Designing an antibody Fv against SdhE

The target is the bacterial FAD assembly factor SdhE: MTGTTRSSAGLDARRRRILYRSWHRGTREMDLLMGRFADKLIADMSDEDVADFEQLIEVEDPDLFGWLASGIPAPEYDTPIFHRFRQFQMSGEGVPDL

The starting binder is an antibody Fv: VH: EVQLQESGPSLVKPSQTLSLTCSVTGDSVTSQFWSWIRKFPGNKLEYMGYILFGGLTYYHPSLKSRISITRDTSKNQYYLQLNSVTTEDTATYYCASANGDVWGAGTTVTVSS VL: DIVLTQSPATLSVTPGDSVSLSCRASQSVRKYLHWYQQKSHESPRLLIKYTPEKLSGIPSRFSGSGSGTDFTLSINSVETEDFGMYFCQQSYGFIFTFGGGTKLEIK

Predicted structure:
């Protein structure tokens, strides 16, 4: 049901894998939240942001959901990319509300 | 410092719509997940649902056909609407942060003719 | 949805007794189980989040244990202010649910 709306053309192998994993987390809700973020931003992430995002997508959904709610992730996930991810969700771009 | 205050009617007739307001102070209604929870006579709690920043909602399956949780960012409030109430909806209704840290004092609603 | 079954429904004790309250989940909720206390005429109070993390200000006599499907709230040496209702709640699924509650009452 869910799936990427962007082409993977022009992405290196690492970014293509991350984009795929962002959409295939195992729950529909988190696939949408994470996948839409990746669709928009993966091509423009720095290598440092890609590394941080790569570890973020492996976080279990209940932990990630709790961090989105509180704004306070575990210390190793307290990165610019986490806060950008949260800001994206706060703006409503990651959530179908229109 | 975050405070939640429920408001709305204390008496609603069967088949009508119950509408409650939660006023949020000390935090933005868009910055957290906000919940409605009720306590029935007999001391049973039911997690009715919650609303995320961005407007997405999750509802208890038993209520999904008649519950609505919405928000108004300009008033810093979120709302419960429960349609087609019966006497079984008589309860104390709480607004709360979804992580359970902050609760309103609760408002008791009786559904009776 | 995930069903939480609390037992016993009622536990009658004398102050100073130590007690254990059980919460069993219909499927694994891993660590994502929380415990609340609710005294008469008060709002629920979160005691333990993500078992076994105790919130600030919660007395040392309260402790939570377990993971997966079987969870326990322990109260060592019950005090008179501890009587009331205790609920478990899970946040593993996106549809949060409460257990049926255990009433802790004076014998």
């Amino acid at each position: 049901m869910t799936g990427t709306t962007r082409s993977s053309a022009g992405l290196d192998a690492r970014r293509r894998r991350i984009l795929y994993r962002s959409w295939h987390r195992g729950t529909r809700e988190m696939d949408l939240l994470m996948g839409r973020f990746a669709d928009k931003l993966i091509a423009d992430m720095s290598d440092e942001d890609v590394a941080d995002f790569e570890q973020l997508i492996e976080v279990e959904d209940p932990d990630l959901f709790g961090w989105l709610a509180s704004g306070i992730p575990a210390p190793e996930y307290d990165t610019p990319i986490f806060h950008r991810f949260r800001q994206f969700q706060m703006s409503g771009e990651g959530v179908p509300d229109l | 410092e975050v405070q939640l205050q429920e408001s709305g009617p204390s008496l609603v007739k069967p088949s009508q719509t119950l509408s409650l307001t939660c006023s949020v102070t000390g935090d933005s209604v868009t910055s957290q997940f906000w919940s409605w929870i009720r306590k029935f006579p007999g001391n049973k709690l039911e997690y009715m649902g919650y609303i995320l920043f961005g407007g997405l909602t999750y509802y208890h399956p038993s209520l999904k056909s008649r519950i609505s949780i919405t928000r108004d960012t300009s008033k810093n409030q979120y709302y419960l609407q429960l349609n087609s109430v019966t006497t079984e909806d008589t309860a104390t209704y709480y607004c709360a942060s979804a992580n359970g840290d902050v609760w309103g004092a609760g408002t008791t609603v009786t559904v009776s003719s | 949805d995930i069903v939480l079954t609390q037992s016993p429904a009622t536990l009658s004790v004398t102050p100073g007794d130590s007690v254990s309250l059980s919460c069993r989940a219909s499927q694994s909720v891993r660590k994502y189980l929380h415990w609340y206390q609710q005294k008469s005429h008060e709002s629920p109070r979160l005691l333990i989040k993500y078992t076994p993390e105790k919130l600030s200000g919660i007395p040392s006599r309260f402790s939570g244990s377990g993971s997966g499907t079987d969870f326990t709230l322990s109260i060592n040496s019950v005090e008179t202010e501890d009587f009331g209702m205790y609920f478990c709640q899970q946040s593993y699924g996106f549809i949060f649910t409460f257990g049926g509650g255990t009433k802790l009452e004076i014998k």

The site is mostly helical. SdhE offers a hydrophobic patch at Phe65, Leu68 and Ala69, an acidic stretch from Glu60 to Asp63, a mixed segment from Thr27 to Leu33, and a surface formed by Arg86, Gln89 and Met90. Binder residues are marked VH or VL and numbered sequentially along each chain; unmarked residues belong to SdhE. All structures here are models, and the changes in binding are estimates that no experiment has tested.

Trial 1 makes the swap VL Y32S in the starting design, our first running best. The tyrosine lies against Pro62 and Asp63 and hydrogen-bonds to Asp63. If this swap is applied, predicted binding goes down. The variant cannot be placed reliably on the target, probably because serine is too short to replace either the ring or its hydrogen bond.

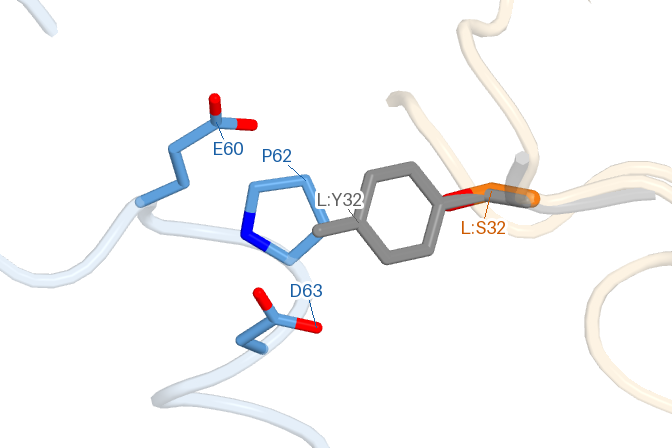
VL Y32S beside Glu60, Pro62 and Asp63, with the old side chain gray, the new one orange and target residues blue. Throughout, dashed lines are the polar contacts of just the one model drawn; only those that persist from model to model count as bonds in the text.

Trial 2 is VH F53N + VL F94L. VH Phe53 rests on Leu68, Gln89 and Met90, and VL Phe94 on Thr27, Glu29, Met30 and Phe65. The computed change in binding is a decrease, and the pose becomes uncertain. Lost aromatic packing is a plausible cause, but this trial cannot separate the swaps.

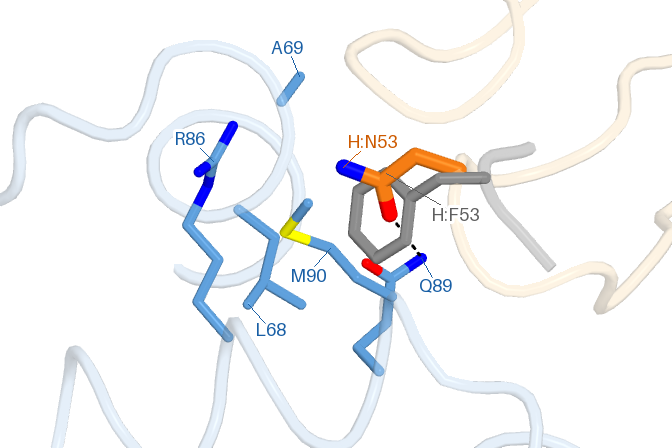
VH F53N with Leu68, Ala69, Arg86, Gln89 and Met90.

Trial 3 is VH G54N + VL K31R. The glycine grazes Gln89, Gly92 and Val95, while the lysine forms a salt bridge with Asp63. The pair is predicted to be about neutral for binding and is not kept. The asparagine meets Val95 to no evident benefit, and the arginine preserves the charge and the bridge.

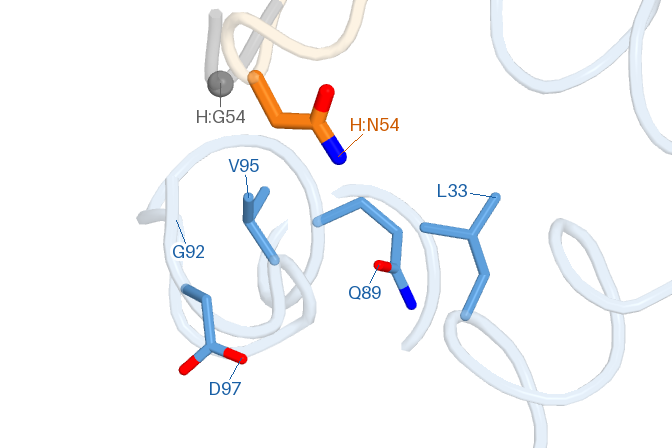
VH G54N near Gln89, Gly92 and Val95.

Trial 4, VH F53G + VL Y32N, replaces the ring on Leu68, Gln89 and Met90 and the ring on Pro62 and Asp63. Once both swaps are in the sequence, expected affinity is lower. No dependable pose emerges, presumably because the smaller residues leave both surfaces uncovered.

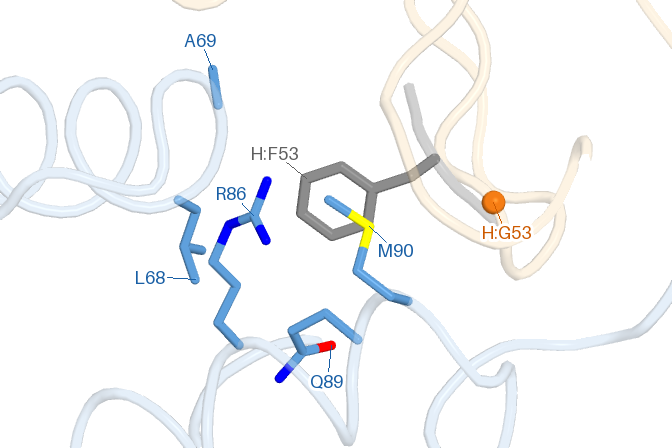
VH F53G with Leu68, Ala69, Arg86, Gln89 and Met90.

Trial 5 is VL Y92N + VL G93E. The tyrosine only brushes Pro62, and the glycine has no consistent partner. The binder bearing both swaps is predicted to engage SdhE more tightly than the running best, and takes its place. Neither new residue adds a contact. Elsewhere, VH Gln32 gains a hydrogen bond to the Ala69 backbone, VH Ala98 meets Phe65, and VL Phe94 leaves Glu29. The benefit may be indirect, through a shift in how the Fv sits.

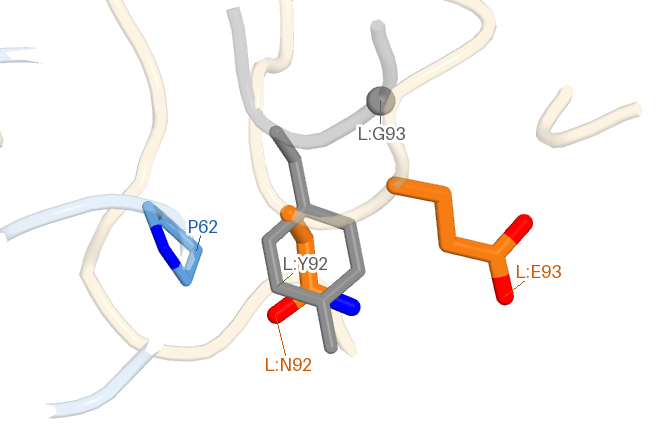
VL Y92N + VL G93E with Pro62.

Trial 6, VH G54D + VL Y32E, changes the glycine near Gln89, Gly92 and Val95 and the tyrosine bonded to Asp63. The predicted outcome is a large loss of affinity. There is no trustworthy pose to inspect, but a carboxylate replacing the ring beside Asp63 would likely add repulsion to lost packing.

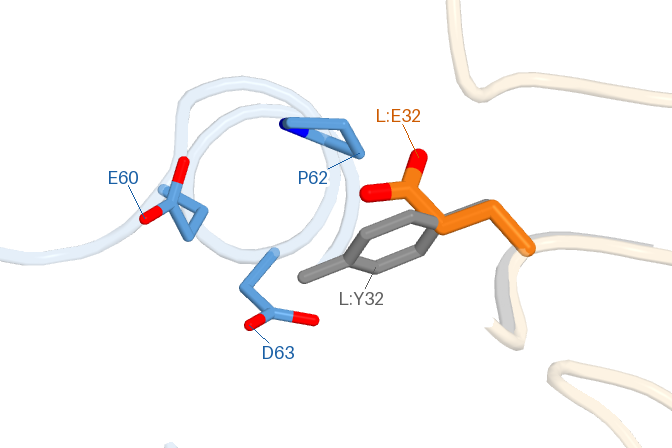
VL Y32E, overlaid on the earlier pose, with Glu60, Pro62 and Asp63.

Trial 7 makes VH F53N alone. The phenylalanine now touches Leu68, Arg86, Gln89 and Met90. With this swap applied, modelled binding falls. Asparagine hydrogen-bonds to Gln89 but gives up the packing, and the VH Gln32 bond to Ala69 and the VL Phe96 contact with Phe65 also go. A polar contact seems a poor substitute for a ring here.

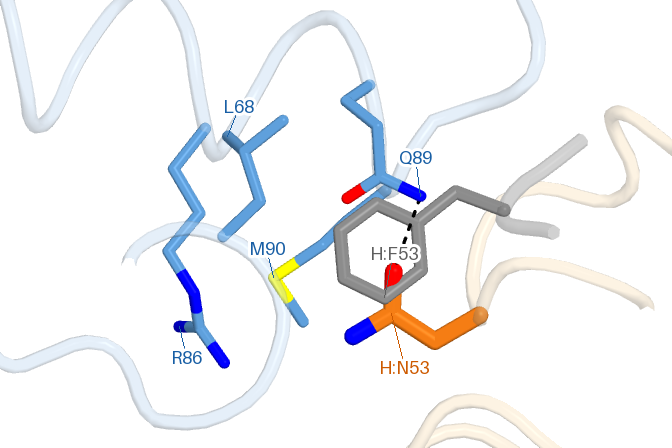
VH F53N with Leu68, Arg86, Gln89 and Met90.

Trial 8 is VH N99T + VL F94L. The asparagine skims Ala69, while the phenylalanine spreads over Thr27, Met30, Asp61, Pro62 and Phe65. The computed change in binding is an increase, and both swaps are carried forward. Threonine lightly touches Phe65 and Ala69, and leucine keeps Met30 and Phe65. The contacts do not clearly explain the gain, and either swap could be responsible. Together with trial 7, this suggests that VH F53N drives the loss in trial 2.

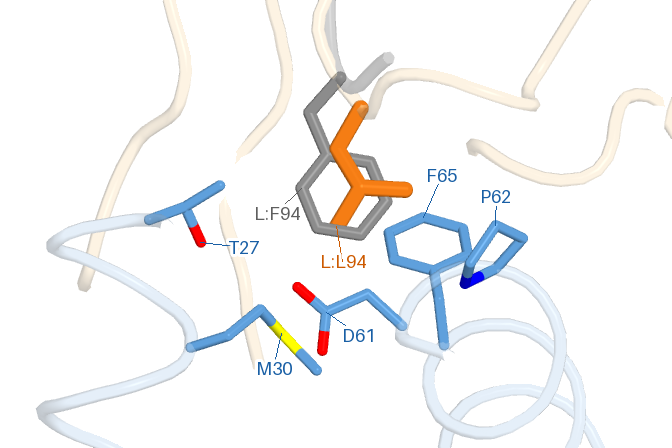
VL F94L with Thr27, Met30, Asp61, Pro62 and Phe65.

Trial 9, VH S31N, changes a serine that now only just reaches Arg86 and Met90. The swap is predicted to be roughly neutral and is left behind. Asparagine settles against Met90, a contact that apparently adds little.

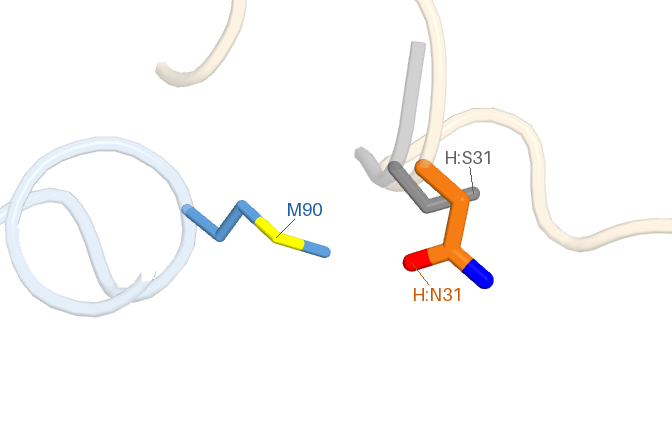
VH S31N beside Met90.

Trial 10, VH F33W, enlarges a ring that sits on Phe65, Leu68 and Ala69. Once tryptophan is in place, expected affinity is much lower. It keeps Phe65 and Leu68 but trades Ala69 for Leu33, and VH Gln32 loses its bond to Ala69. The bulkier ring may push this loop out of position.

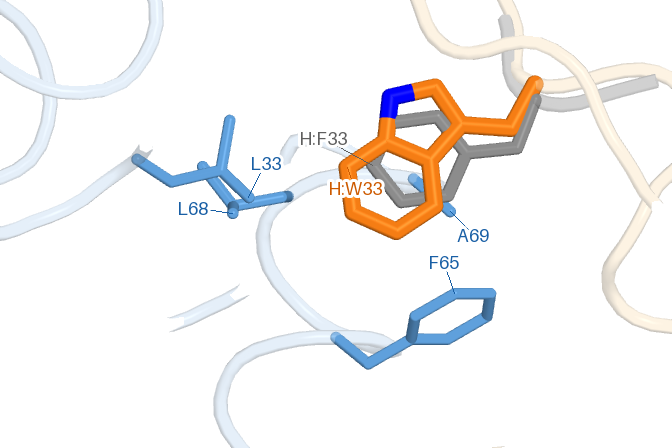
VH F33W with Leu33, Phe65, Leu68 and Ala69.

Trial 11 is VH S31N + VH L56I. The serine borders Arg86 and Met90, and the leucine lies on Leu32 and Leu33. This binder is modelled to engage about as tightly as the running best, which stays. Asparagine again meets Met90, isoleucine touches Glu29 and Leu33, and VH Leu52 reaches Phe65. This looks like an even exchange of packing.

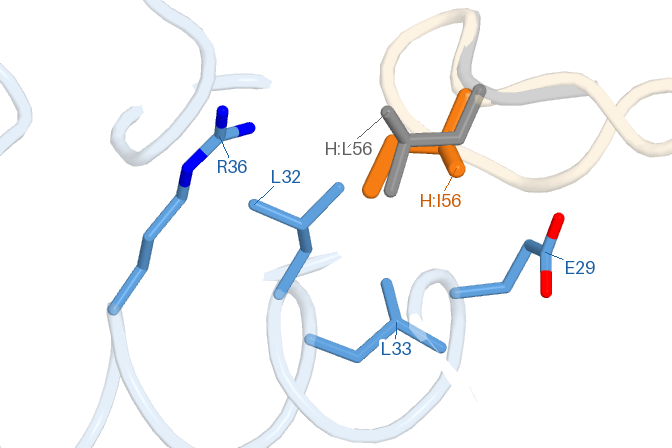
VH L56I with Glu29, Leu32, Leu33 and Arg36.

Trial 12, VH S31Q + VL Y32K, changes that same serine and the tyrosine on Pro62 and Asp63. The prediction is a large loss of affinity. Glutamine touches Met90, and VH Leu52 and VH Thr99 gain packing. The new lysine and VL Arg30 both bridge to Asp63, but VL Lys31 loses its bridge and VL Leu94 leaves Met30. The neighboring positive charges may compete for Asp63 without making up for the ring.

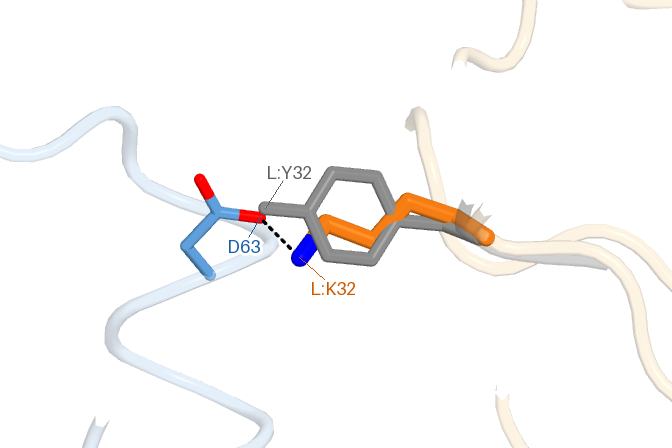
VL Y32K beside Asp63, with the earlier binder overlaid on the new pose.

Trial 13 is VH Y58F + VL Y32K. VH Tyr58 hydrogen-bonds to Thr27 and leans on Glu29, while VL Tyr32 holds Pro62 and Asp63. If both swaps are made, predicted binding drops. Phenylalanine keeps Glu29 but cannot bond to Thr27, and the VH Gln32 bond to Ala69 disappears. VL Arg30 again takes over the Asp63 bridge from VL Lys31. The new lysine covers Pro62 and bridges to Asp63, yet still seems no match for tyrosine, though the VH swap may share the blame.

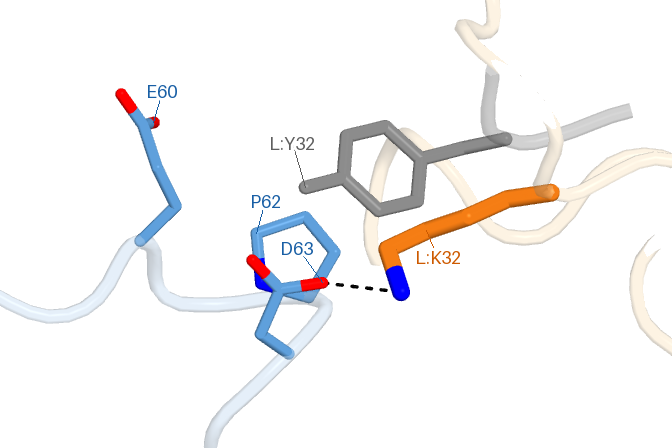
VL Y32K with Glu60, Pro62 and Asp63.

Trial 14, VH S31A + VL L94E, changes the serine near Arg86 and Met90 and the leucine on Met30 and Phe65. Computed binding hardly changes, and the running best stays. Alanine remains peripheral, while glutamate touches Thr27 and lies near the like charge of Glu29. VH Thr99 gains Phe65, and VH Leu56 loses Leu33. The contacts leave it unclear why the charge is tolerated.

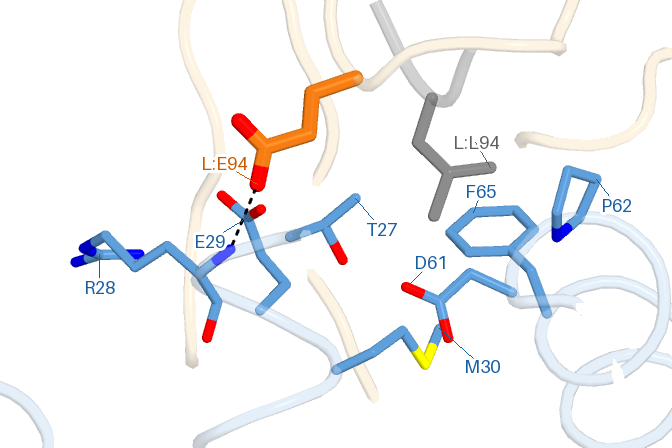
VL L94E with Thr27, Glu29, Met30 and Phe65.

Trial 15, VH Y58T, replaces the tyrosine that bonds to Thr27 and rests on Glu29. The swap is predicted to be favorable for binding and joins the running best. Threonine both touches and hydrogen-bonds to Glu29, while VH Leu52 and VH Thr99 close onto Phe65. A shorter side chain may let the Fv settle closer.

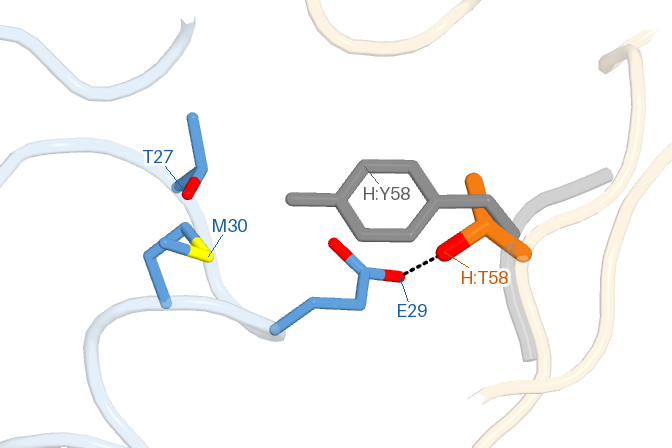
VH Y58T with Thr27, Glu29 and Met30.

Trial 16 makes VH F33W in this new background, where the phenylalanine still covers Phe65, Leu68 and Ala69. With the swap in the sequence, expected affinity is lower. Tryptophan again trades Ala69 for Leu33, VH Gln32 loses packing on Ala69, and VH Leu52 and VH Thr99 leave Phe65. Excess bulk is the likely explanation in both backgrounds.

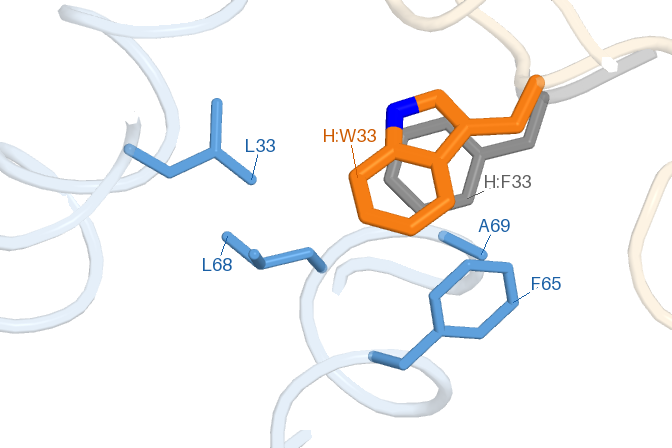
VH F33W among Leu33, Phe65, Leu68 and Ala69.

The best design overall comes from trial 15. It carries VH Y58T + VH N99T + VL Y92N + VL G93E + VL F94L, has a confidently modelled interface, and is predicted to bind far better than the start.

Its sequence is: VH: EVQLQESGPSLVKPSQTLSLTCSVTGDSVTSQFWSWIRKFPGNKLEYMGYILFGGLTTYHPSLKSRISITRDTSKNQYYLQLNSVTTEDTATYYCASATGDVWGAGTTVTVSS VL: DIVLTQSPATLSVTPGDSVSLSCRASQSVRKYLHWYQQKSHESPRLLIKYTPEKLSGIPSRFSGSGSGTDFTLSINSVETEDFGMYFCQQSNELIFTFGGGTKLEIK

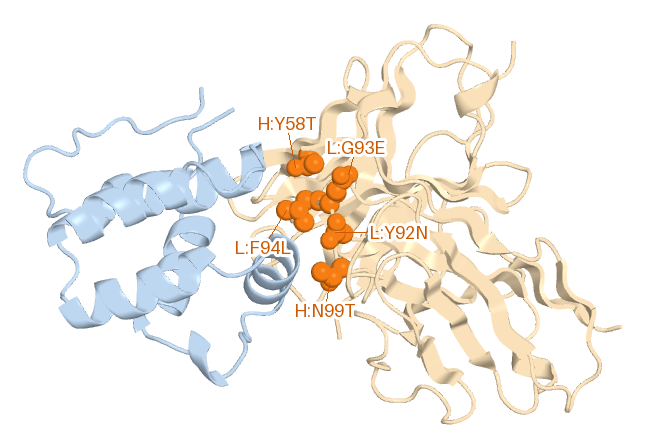
The final complex, with SdhE pale blue, the binder pale orange and side chains that differ from the start as orange spheres.

The predictions favor a binder that closely surrounds Phe65, here with VH Phe33, Tyr50, Leu52, Ala98 and Thr99, and VL Leu94 and Phe96. They favor phenylalanine at VH 33 and VH 53 for the surface around Leu68, with VH Gln32 bonded to the Ala69 backbone. The acidic stretch is best met by tyrosine at VL 32, supported by positive side chains at VL 30 and VL 31 for Glu60 and Asp63. At VH 58, a small threonine bonded to Glu29 is preferred over tyrosine. VL Asn92 with VL Glu93, and VH Thr99 with VL Leu94, are supported as pairs, with no individual credit.

The predictions argue against enlarging VH Phe33, shrinking VH Phe53, or replacing VL Tyr32 with a small or charged residue, even one whose charge complements Asp63. Extra contacts at VH 31 and VH 54 bring no evident gain, so the priority is to preserve the aromatic anchors and the fit around Phe65 and Ala69.